Q: The target is the delta subunit of pyruvate:ferredoxin oxidoreductase and related 2-oxoacid:ferredoxin oxidoreductases, from Burkholderiales.

Target sequence: MTAPRKALPVIDPQRCTGCGWCVGVCPPHVLSLQVKAGARFGPKRSVLHDAPGCTGCALCAVRCPFDAIRMVRTAT

Starting antibody Fv, numbered sequentially along each chain: VH: EVQLVESGGGLVQPGGSLRLSCAASGFTLSNLYIHWVRQSPGKGLEWVARIFPKYSNARYADSVKGRFTISADTSKNTAYLQMNSLRAEDTAIYYCSREDFSYGASSFYWGQGTLVTVSS VL: DIQMTQSPILLSASVGDRVTITCRASQDIYDYLAWYQQRTNGSPRLLIYSADTLQSGVPSRFSGSRSGTDFTLTISSLQPEDEADYYCQQLSTRSDTFGAGTKVEIK

The two are predicted to dock like this:
Amino acid sequence: MTAPRKALPVIDPQRCTGCGWCVGVCPPHVLSLQVKAGARFGPKRSVLHDAPGCTGCALCAVRCPFDAIRMVRTAT
Amino acid sequence: EVQLVESGGGLVQPGGSLRLSCAASGFTLSNLYIHWVRQSPGKGLEWVARIFPKYSNARYADSVKGRFTISADTSKNTAYLQMNSLRAEDTAIYYCSREDFSYGASSFYWGQGTLVTVSS
Amino acid sequence: DIQMTQSPILLSASVGDRVTITCRASQDIYDYLAWYQQRTNGSPRLLIYSADTLQSGVPSRFSGSRSGTDFTLTISSLQPEDEADYYCQQLSTRSDTFGAGTKVEIK
Repeated sequence: MTAPRKALPVIDPQRCTGCGWCVGVCPPHVLSLQVKAGARFGPKRSVLHDAPGCTGCALCAVRCPFDAIRMVRTAT
Repeated sequence: EVQLVESGGGLVQPGGSLRLSCAASGFTLSNLYIHWVRQSPGKGLEWVARIFPKYSNARYADSVKGRFTISADTSKNTAYLQMNSLRAEDTAIYYCSREDFSYGASSFYWGQGTLVTVSS
Repeated sequence: DIQMTQSPILLSASVGDRVTITCRASQDIYDYLAWYQQRTNGSPRLLIYSADTLQSGVPSRFSGSRSGTDFTLTISSLQPEDEADYYCQQLSTRSDTFGAGTKVEIK
């Protein structure tokens, strides 16, 4: 039996409004607000910028007011 | 200074309804969670509901789902708890509180509470 | 559903005593636990957040700790004004949950 892999937050860009609540509540600070990859301007969205630092605690998903975050276990 | 003031408590018969208000001052009731928490002698503190007023996102304790509705009017800087089909076990002091992510999603600011008594 | 088992329910101690209150979670809640004080006729007051971080303006005789799913509030030297009810609250799920409370009395 393998140890359970930690779940990582996956942000739905259509639901996320860039409100920043998940960034503020994340204890290891592994989320940030960023423009879409490859864009110079535009709305910011929550991005997991430090996946190794994530503890899998799910507080970001639990507290997201838009239900924009799902916790997904990574594949091997 | 931040203040939360609850009102609308009172005596009501089982099956009745009440609407509680939580008037906020010193901050804008919008981009943050507001909670209702109740306290009774038999159960101590019990979380009831929360809302994110800017987007009207709400969550409820199982004990009140389908009977209670949390809402907010950002133009009046006020949150509400509509309580329907009241039962004796809903008798409690009802507090509103402000969640602060700077405090690990805990509540630093609390109102003074409003008493709801459900009795024949 | 997370169960928060708080003990003891009643604690009677003398001024100057070291007082320990425990909350045990039925599952991992990481550090997402707060401690509140409530004096007679008062509203809850935040003492400790994130399991062990002392809230500004709270006396340094209060401290919090975590060992796995066991959380402890300690008052290193009990003062008369510490006579109150104390509650833990878990904050890791969609339904917040409080412990049943501990009444601290001065002998």

A: All structures and binding outcomes here are computational estimates, and none has been measured.

Q: What does heavy-chain S106A do to the starting design?

A: Predicted affinity is about the same, so the start remains the baseline. This CDR-H3 serine has no steady target contact, and the alanine variant cannot be placed reliably.

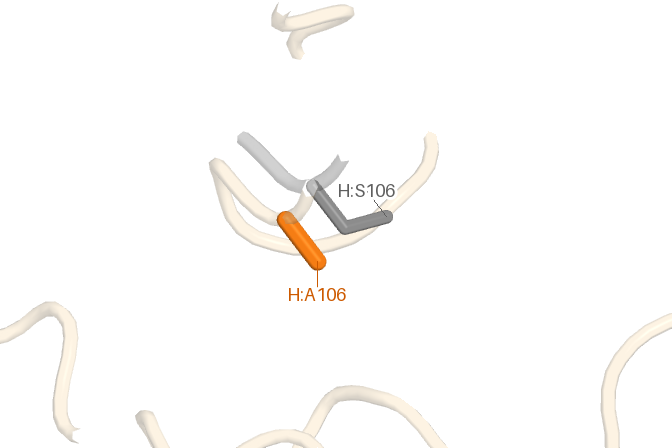
Heavy-chain S106A, with old side chains gray, new ones orange and target residues blue, though none is close enough to appear here. Throughout, dashed lines are the polar contacts of just the one model drawn; the discussion ignores those that don't recur across predictions.

Q: What about heavy-chain L32V and Y55L with light-chain R94F and D96W?

A: The modelled interaction gets weaker. Originally, heavy-chain Leu32 and Tyr55 rest against target Trp21 and Phe66, while light-chain Arg94 and Asp96 form salt bridges with target Asp67 and Arg63. Aromatics cannot replace those charge pairs, a possible cause, but the new pose is uncertain.

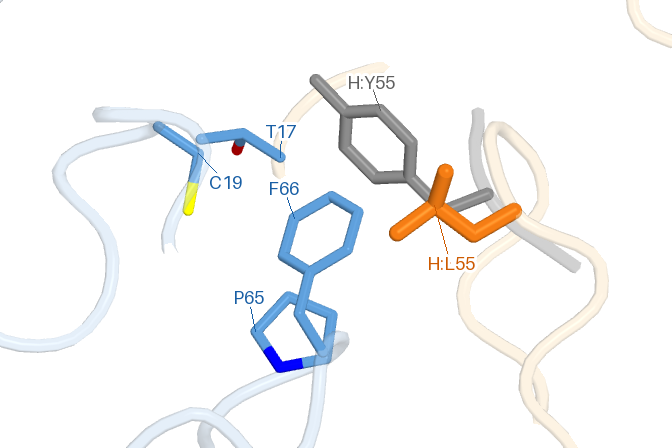
Heavy-chain Y55L overlaid on the earlier pose, with target Cys19, Pro65 and Phe66.

Q: And heavy-chain Y33I, R50Q and R59S with light-chain S92D?

A: Predicted affinity is lower, with no dependable pose. Heavy-chain Tyr33 lies against target Trp21 and hydrogen-bonds to the Arg63 backbone, while heavy-chain Arg59 pairs with target Asp67. Giving those up may outweigh any relief from removing heavy-chain Arg50's positive charge beside target Arg63.

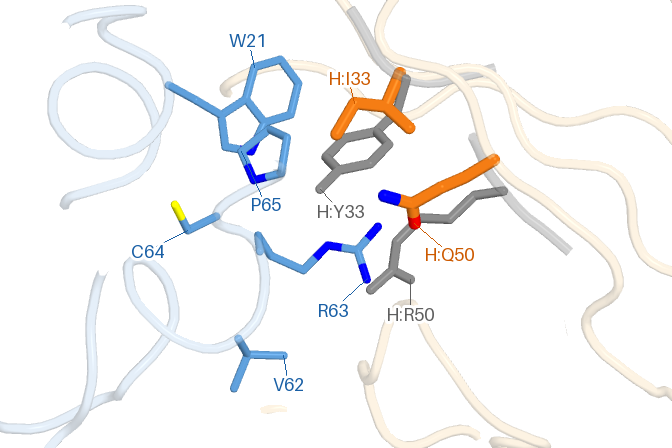
Heavy-chain Y33I and R50Q near target Trp21, Arg63 and Pro65.

Q: Suppose heavy-chain Y55L comes with light-chain Y32I and T93Y?

A: The modelled interaction holds roughly steady. The replaced tyrosines touch target Phe66 from the heavy chain and target Cys57 and Leu59 from the light chain. Without a trustworthy pose, it is unclear whether the smaller side chains substitute for them.

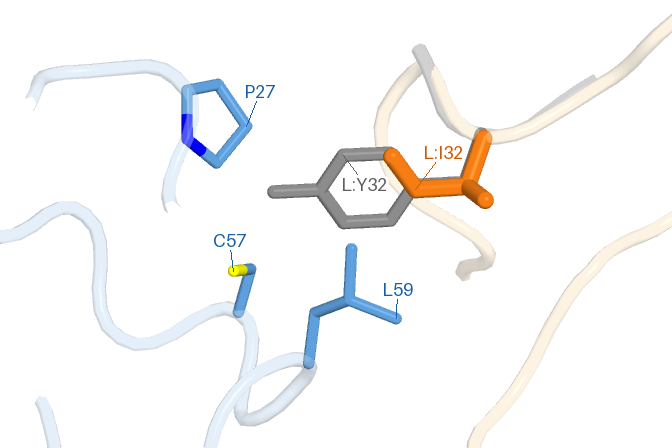
Light-chain Y32I overlaid on the earlier pose, with target Pro27, Cys57 and Leu59.

Q: How do heavy-chain F52L and F101R fare with light-chain Y32L and R94N?

A: Predicted affinity is much higher, and this becomes the baseline. The pose shifts. Light-chain Leu32 meets target Ala58, Leu59 and Val62, a nonpolar patch plausibly suited to leucine. Heavy-chain Leu52 keeps target Trp21 and Pro65, and heavy-chain Arg101 keeps Trp21 and Val25 but not Gly24. Light-chain Asn94 gives up the salt bridge to target Asp67, while light-chain Asp28 gains one to target Arg73. No single change can take the credit.

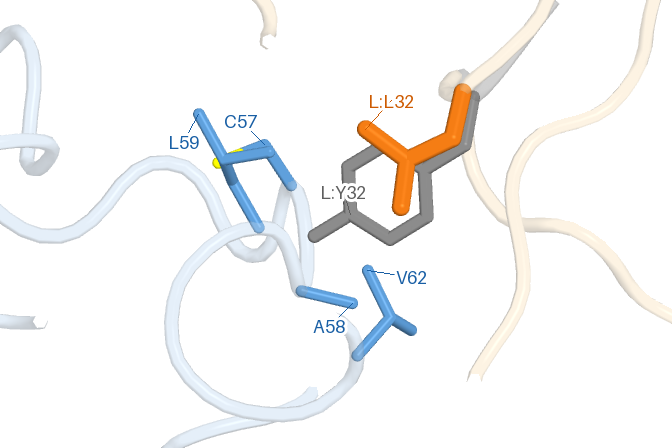
Light-chain Y32L, with the old binder overlaid on the new pose, near target Ala58, Leu59 and Val62.

Q: What follows from heavy-chain N31L, N57I and A105Q with light-chain L32I?

A: The modelled interaction gets weaker. Light-chain Ile32 keeps leucine's partners, and heavy-chain Gln105 reaches target Val25 and Leu59. However, heavy-chain Ile57 cannot make asparagine's hydrogen bond to the target Pro65 backbone, which may cost more than the added packing returns.

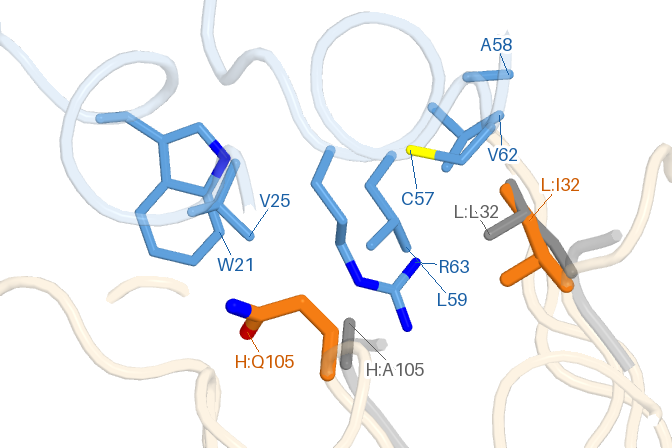
Light-chain L32I and heavy-chain A105Q near target Val25, Leu59 and Val62.

Q: And light-chain T93L alone?

A: Predicted affinity barely moves, so it is not kept. In CDR-L3, threonine grazes target Ala61, Val62 and Asp67; leucine settles against Val62 to no evident benefit.

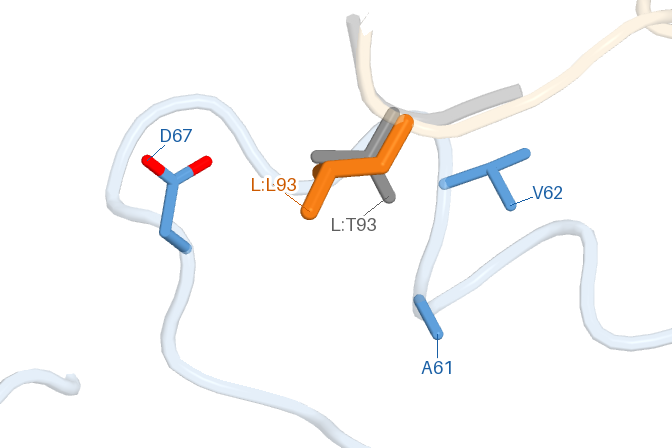
Light-chain T93L beside target Ala61, Val62 and Asp67.

Q: What about heavy-chain N57S and R101L with light-chain L32S?

A: Predicted affinity is lower. Heavy-chain Ser57 preserves the bond to target Pro65, but heavy-chain Leu101 loses target Val25. Light-chain Ser32 trades its nonpolar patch for a hydrogen bond to the target Cys57 backbone, and light-chain Tyr30 leaves target Ala58 and Met71. The lost packing may be responsible.

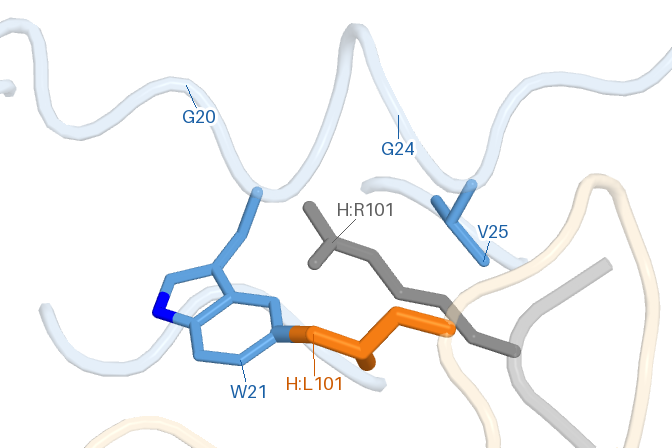
Heavy-chain R101L near target Trp21, Gly24 and Val25.

Q: How about heavy-chain I34M, Y55F and A58T?

A: The modelled interaction gets stronger, and all three join the baseline. In CDR-H2, Phe55 touches target Cys19, Pro65 and Phe66 just as tyrosine does, suggesting the hydroxyl is dispensable. The other two positions have no steady target contact, so the contacts leave the gain unexplained.

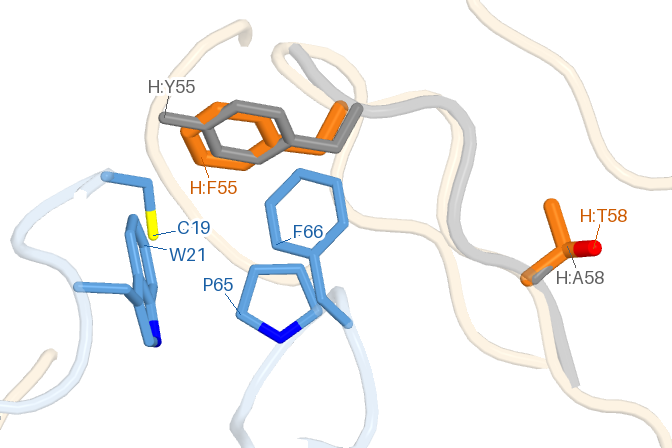
Heavy-chain Y55F and A58T with target Cys19, Pro65 and Phe66.

Q: What happens with heavy-chain N31P and Y33I plus light-chain Y30H and L91M?

A: Predicted affinity is far lower, and no reliable pose emerges. In the baseline, heavy-chain Tyr33 engages target Trp21 and Arg63, light-chain Tyr30 covers target Ala58 and Met71, and light-chain Leu91 leans on target Arg63. Disturbing these together may loosen both chains' hold.

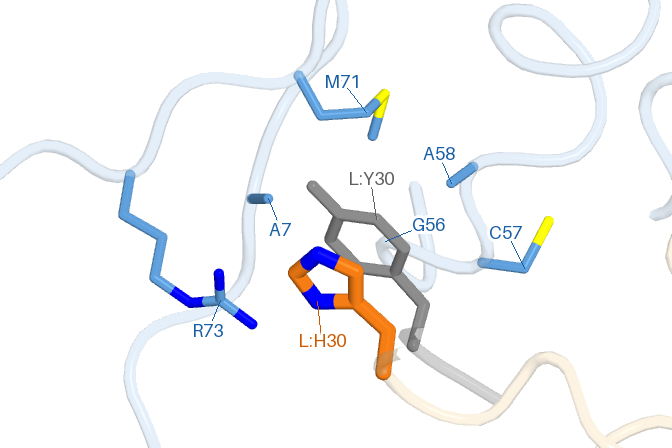
Light-chain Y30H overlaid on the earlier pose, near target Ala58, Met71 and Arg73.

Q: And heavy-chain Y103F and S106H with light-chain L32K?

A: The modelled interaction gets much weaker. Neither heavy-chain position steadily touches the target, before or after. Light-chain Lys32 abandons target Ala58, Leu59 and Val62 for Cys57, and light-chain Ser92's backbone hydrogen bond to target Arg63 disappears. A charge probably suits that nonpolar patch poorly.

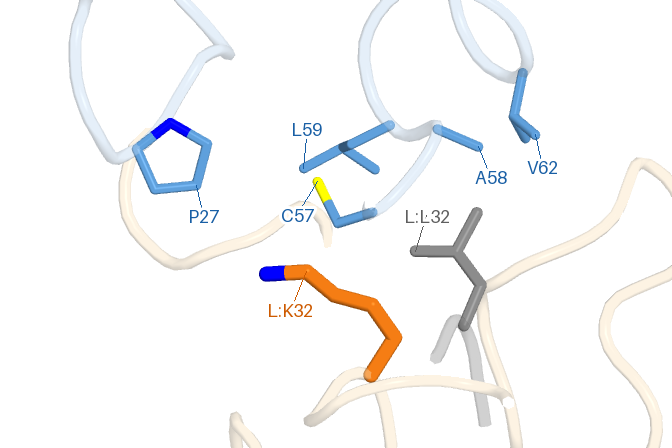
Light-chain L32K near target Cys57, Ala58, Leu59 and Val62.

Q: What does light-chain S92W do?

A: It lowers predicted affinity. Tryptophan reaches target Ala58, Ala61, Val62 and Met71, but the backbone hydrogen bond to target Arg63 is gone. The bulky ring may displace CDR-L3, so more contact need not mean a better fit.

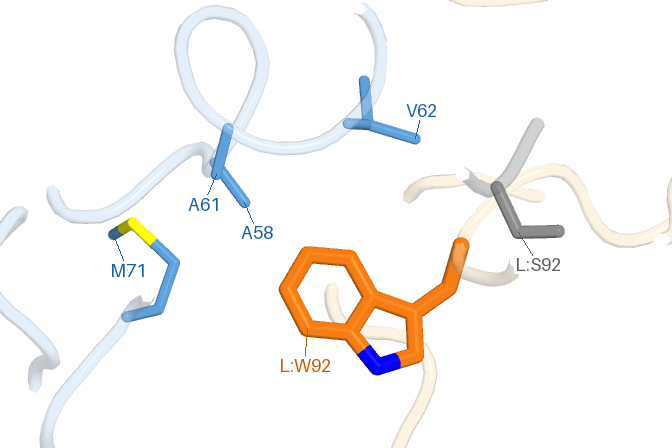
Light-chain S92W among target Ala58, Ala61, Val62 and Met71.

Q: What about heavy-chain R59P, R101G and S102H?

A: The modelled interaction gets weaker. Heavy-chain Pro59 loses the salt bridge to target Asp67, Gly101 only brushes the target where arginine rests on its Trp21 and Val25, and His102 finds no steady partner. Light-chain Ser92's bond to target Arg63 also goes. Any of these losses could contribute.

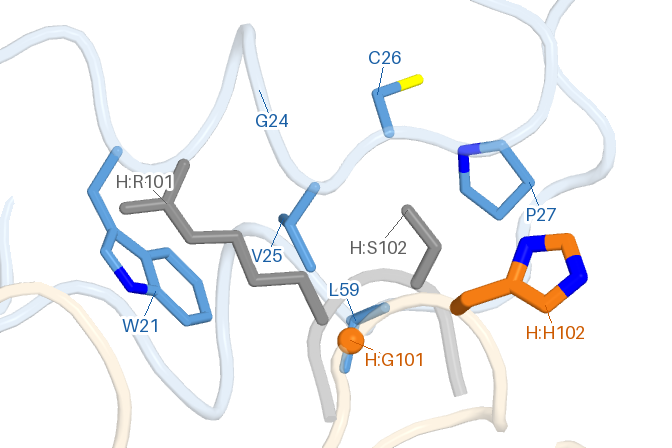
Heavy-chain R101G and S102H near target Trp21, Val25 and Leu59.

Q: And light-chain D96L by itself?

A: Predicted affinity is far lower. This CDR-L3 aspartate forms a salt bridge with target Arg63, whereas leucine has no steady contact. As a lone change, it points strongly to the value of that negative charge, especially with the positive heavy-chain Arg50 nearby.

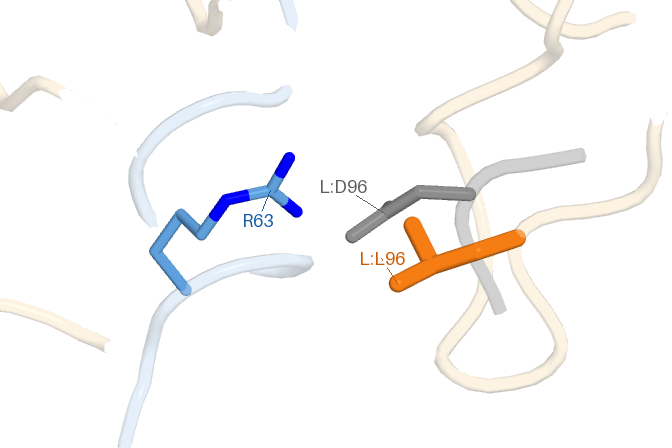
Light-chain D96L beside target Arg63.

Q: How do heavy-chain Y33L and E99Y fare with light-chain T93V?

A: The modelled interaction gets much weaker, and the pose is uncertain. Heavy-chain Glu99 supplies the other salt bridge to target Arg63, and heavy-chain Tyr33 bonds to that residue's backbone. Their replacements lack the charge and the hydroxyl respectively, a likely but unisolated cause.

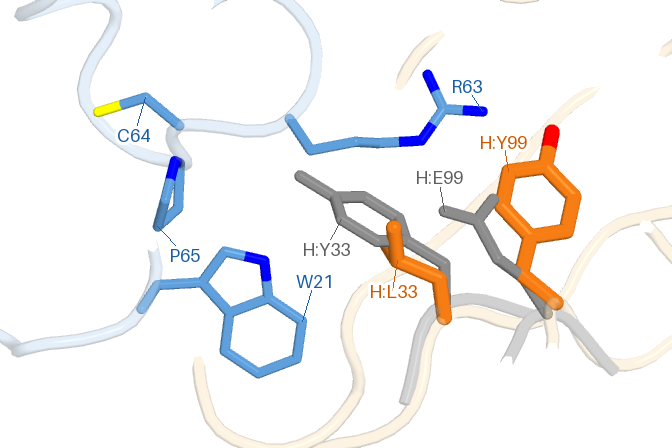
Heavy-chain Y33L and E99Y overlaid on the earlier pose, near target Trp21 and Arg63.

Q: What about heavy-chain L32Y?

A: Predicted affinity is higher, and the change enters the baseline. Both leucine and tyrosine at this CDR-H1 position only skim target Trp21, so the contacts do not account for it.

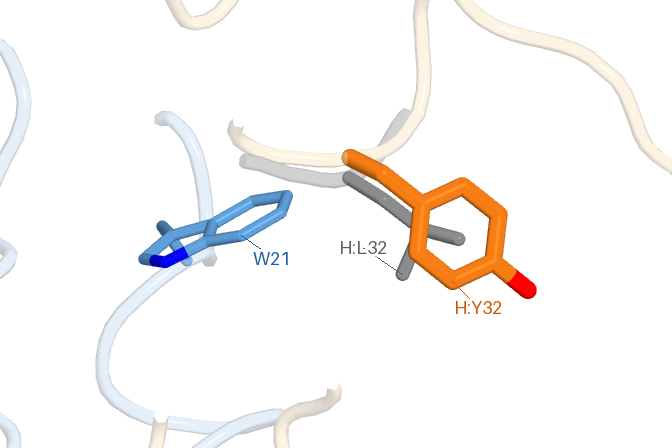
Heavy-chain L32Y near target Trp21.

Q: And light-chain Y30D?

A: The modelled interaction gets weaker. Aspartate hydrogen-bonds to target Thr55 and the Cys57 backbone but gives up tyrosine's hold on target Ala58 and Met71. Light-chain Asp28 also loses target Arg73, and light-chain Leu32 loses target Ala58 and Val62. The new polar bonds apparently cannot compensate.

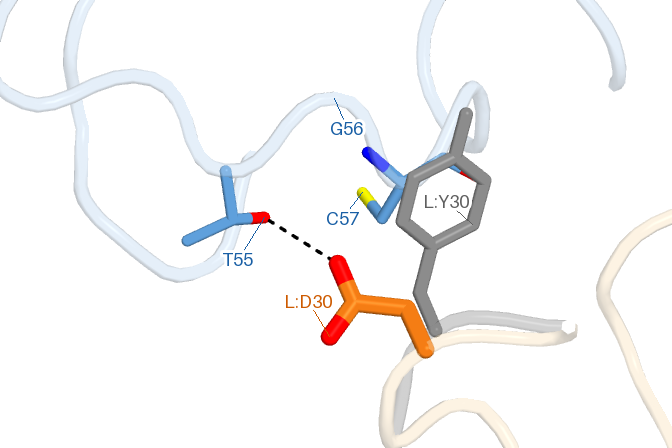
Light-chain Y30D, with the old binder overlaid on the new pose, beside target Thr55, Gly56 and Cys57.

Q: What comes of heavy-chain N57S and R101F with light-chain L32T?

A: Predicted affinity is lower. Heavy-chain Ser57 again keeps its bond to target Pro65, heavy-chain Phe101 touches target Trp21 instead of Val25, and the shorter light-chain Thr32 misses target Leu59. Those lost contacts may matter, though their effects cannot be separated.

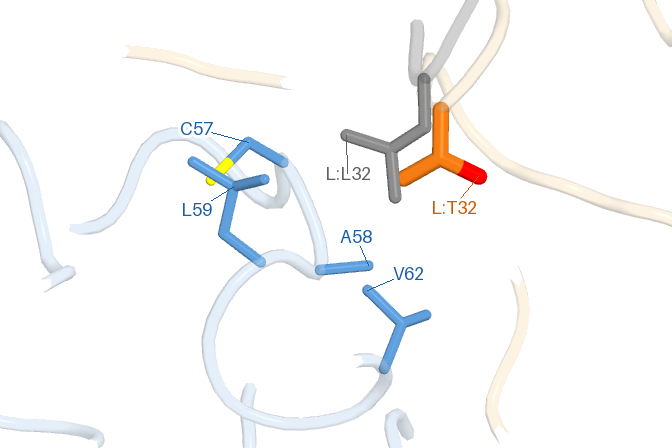
Light-chain L32T near target Ala58, Leu59 and Val62.

Q: Which design is best overall?

A: The one carrying heavy-chain L32Y, I34M, F52L, Y55F, A58T and F101R with light-chain Y32L and R94N. Its predicted affinity is far higher than the start's, and its interface is modelled with confidence.

Its sequence: VH: EVQLVESGGGLVQPGGSLRLSCAASGFTLSNYYMHWVRQSPGKGLEWVARILPKFSNTRYADSVKGRFTISADTSKNTAYLQMNSLRAEDTAIYYCSREDRSYGASSFYWGQGTLVTVSS VL: DIQMTQSPILLSASVGDRVTITCRASQDIYDLLAWYQQRTNGSPRLLIYSADTLQSGVPSRFSGSRSGTDFTLTISSLQPEDEADYYCQQLSTNSDTFGAGTKVEIK

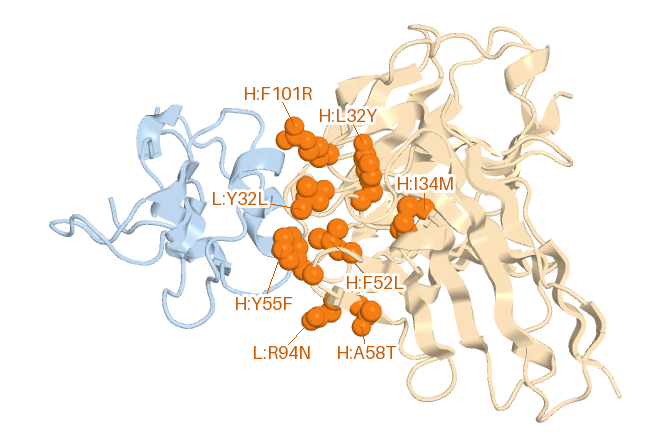
The final complex, target pale blue and binder pale orange, with side chains that differ from the start as orange spheres.

Q: What does this target want from a binder?

A: The predictions favor surrounding target Arg63 with acidic partners, most clearly light-chain Asp96 and probably heavy-chain Glu99, plus hydrogen bonds from heavy-chain Tyr33 and the backbone of a small light-chain Ser92.

Around that, they favor nonpolar packing: light-chain Leu32 on target Ala58, Leu59 and Val62, light-chain Tyr30 on target Ala58 and Met71, and heavy-chain Leu52 and Phe55 across target Trp21, Pro65 and Phe66. The best design also has heavy-chain Arg101 on target Val25, heavy-chain Asn57 bonded to the target Pro65 backbone, and salt bridges from heavy-chain Arg59 and light-chain Asp28 to target Asp67 and Arg73. Tyrosine is preferred to leucine at heavy-chain 32, for unclear reasons.

They disfavor removing the acids beside target Arg63, a bulky ring at light-chain 92, aspartate at light-chain 30 and, on evidence from combined changes, replacing heavy-chain Tyr33 or making light-chain 32 polar or charged.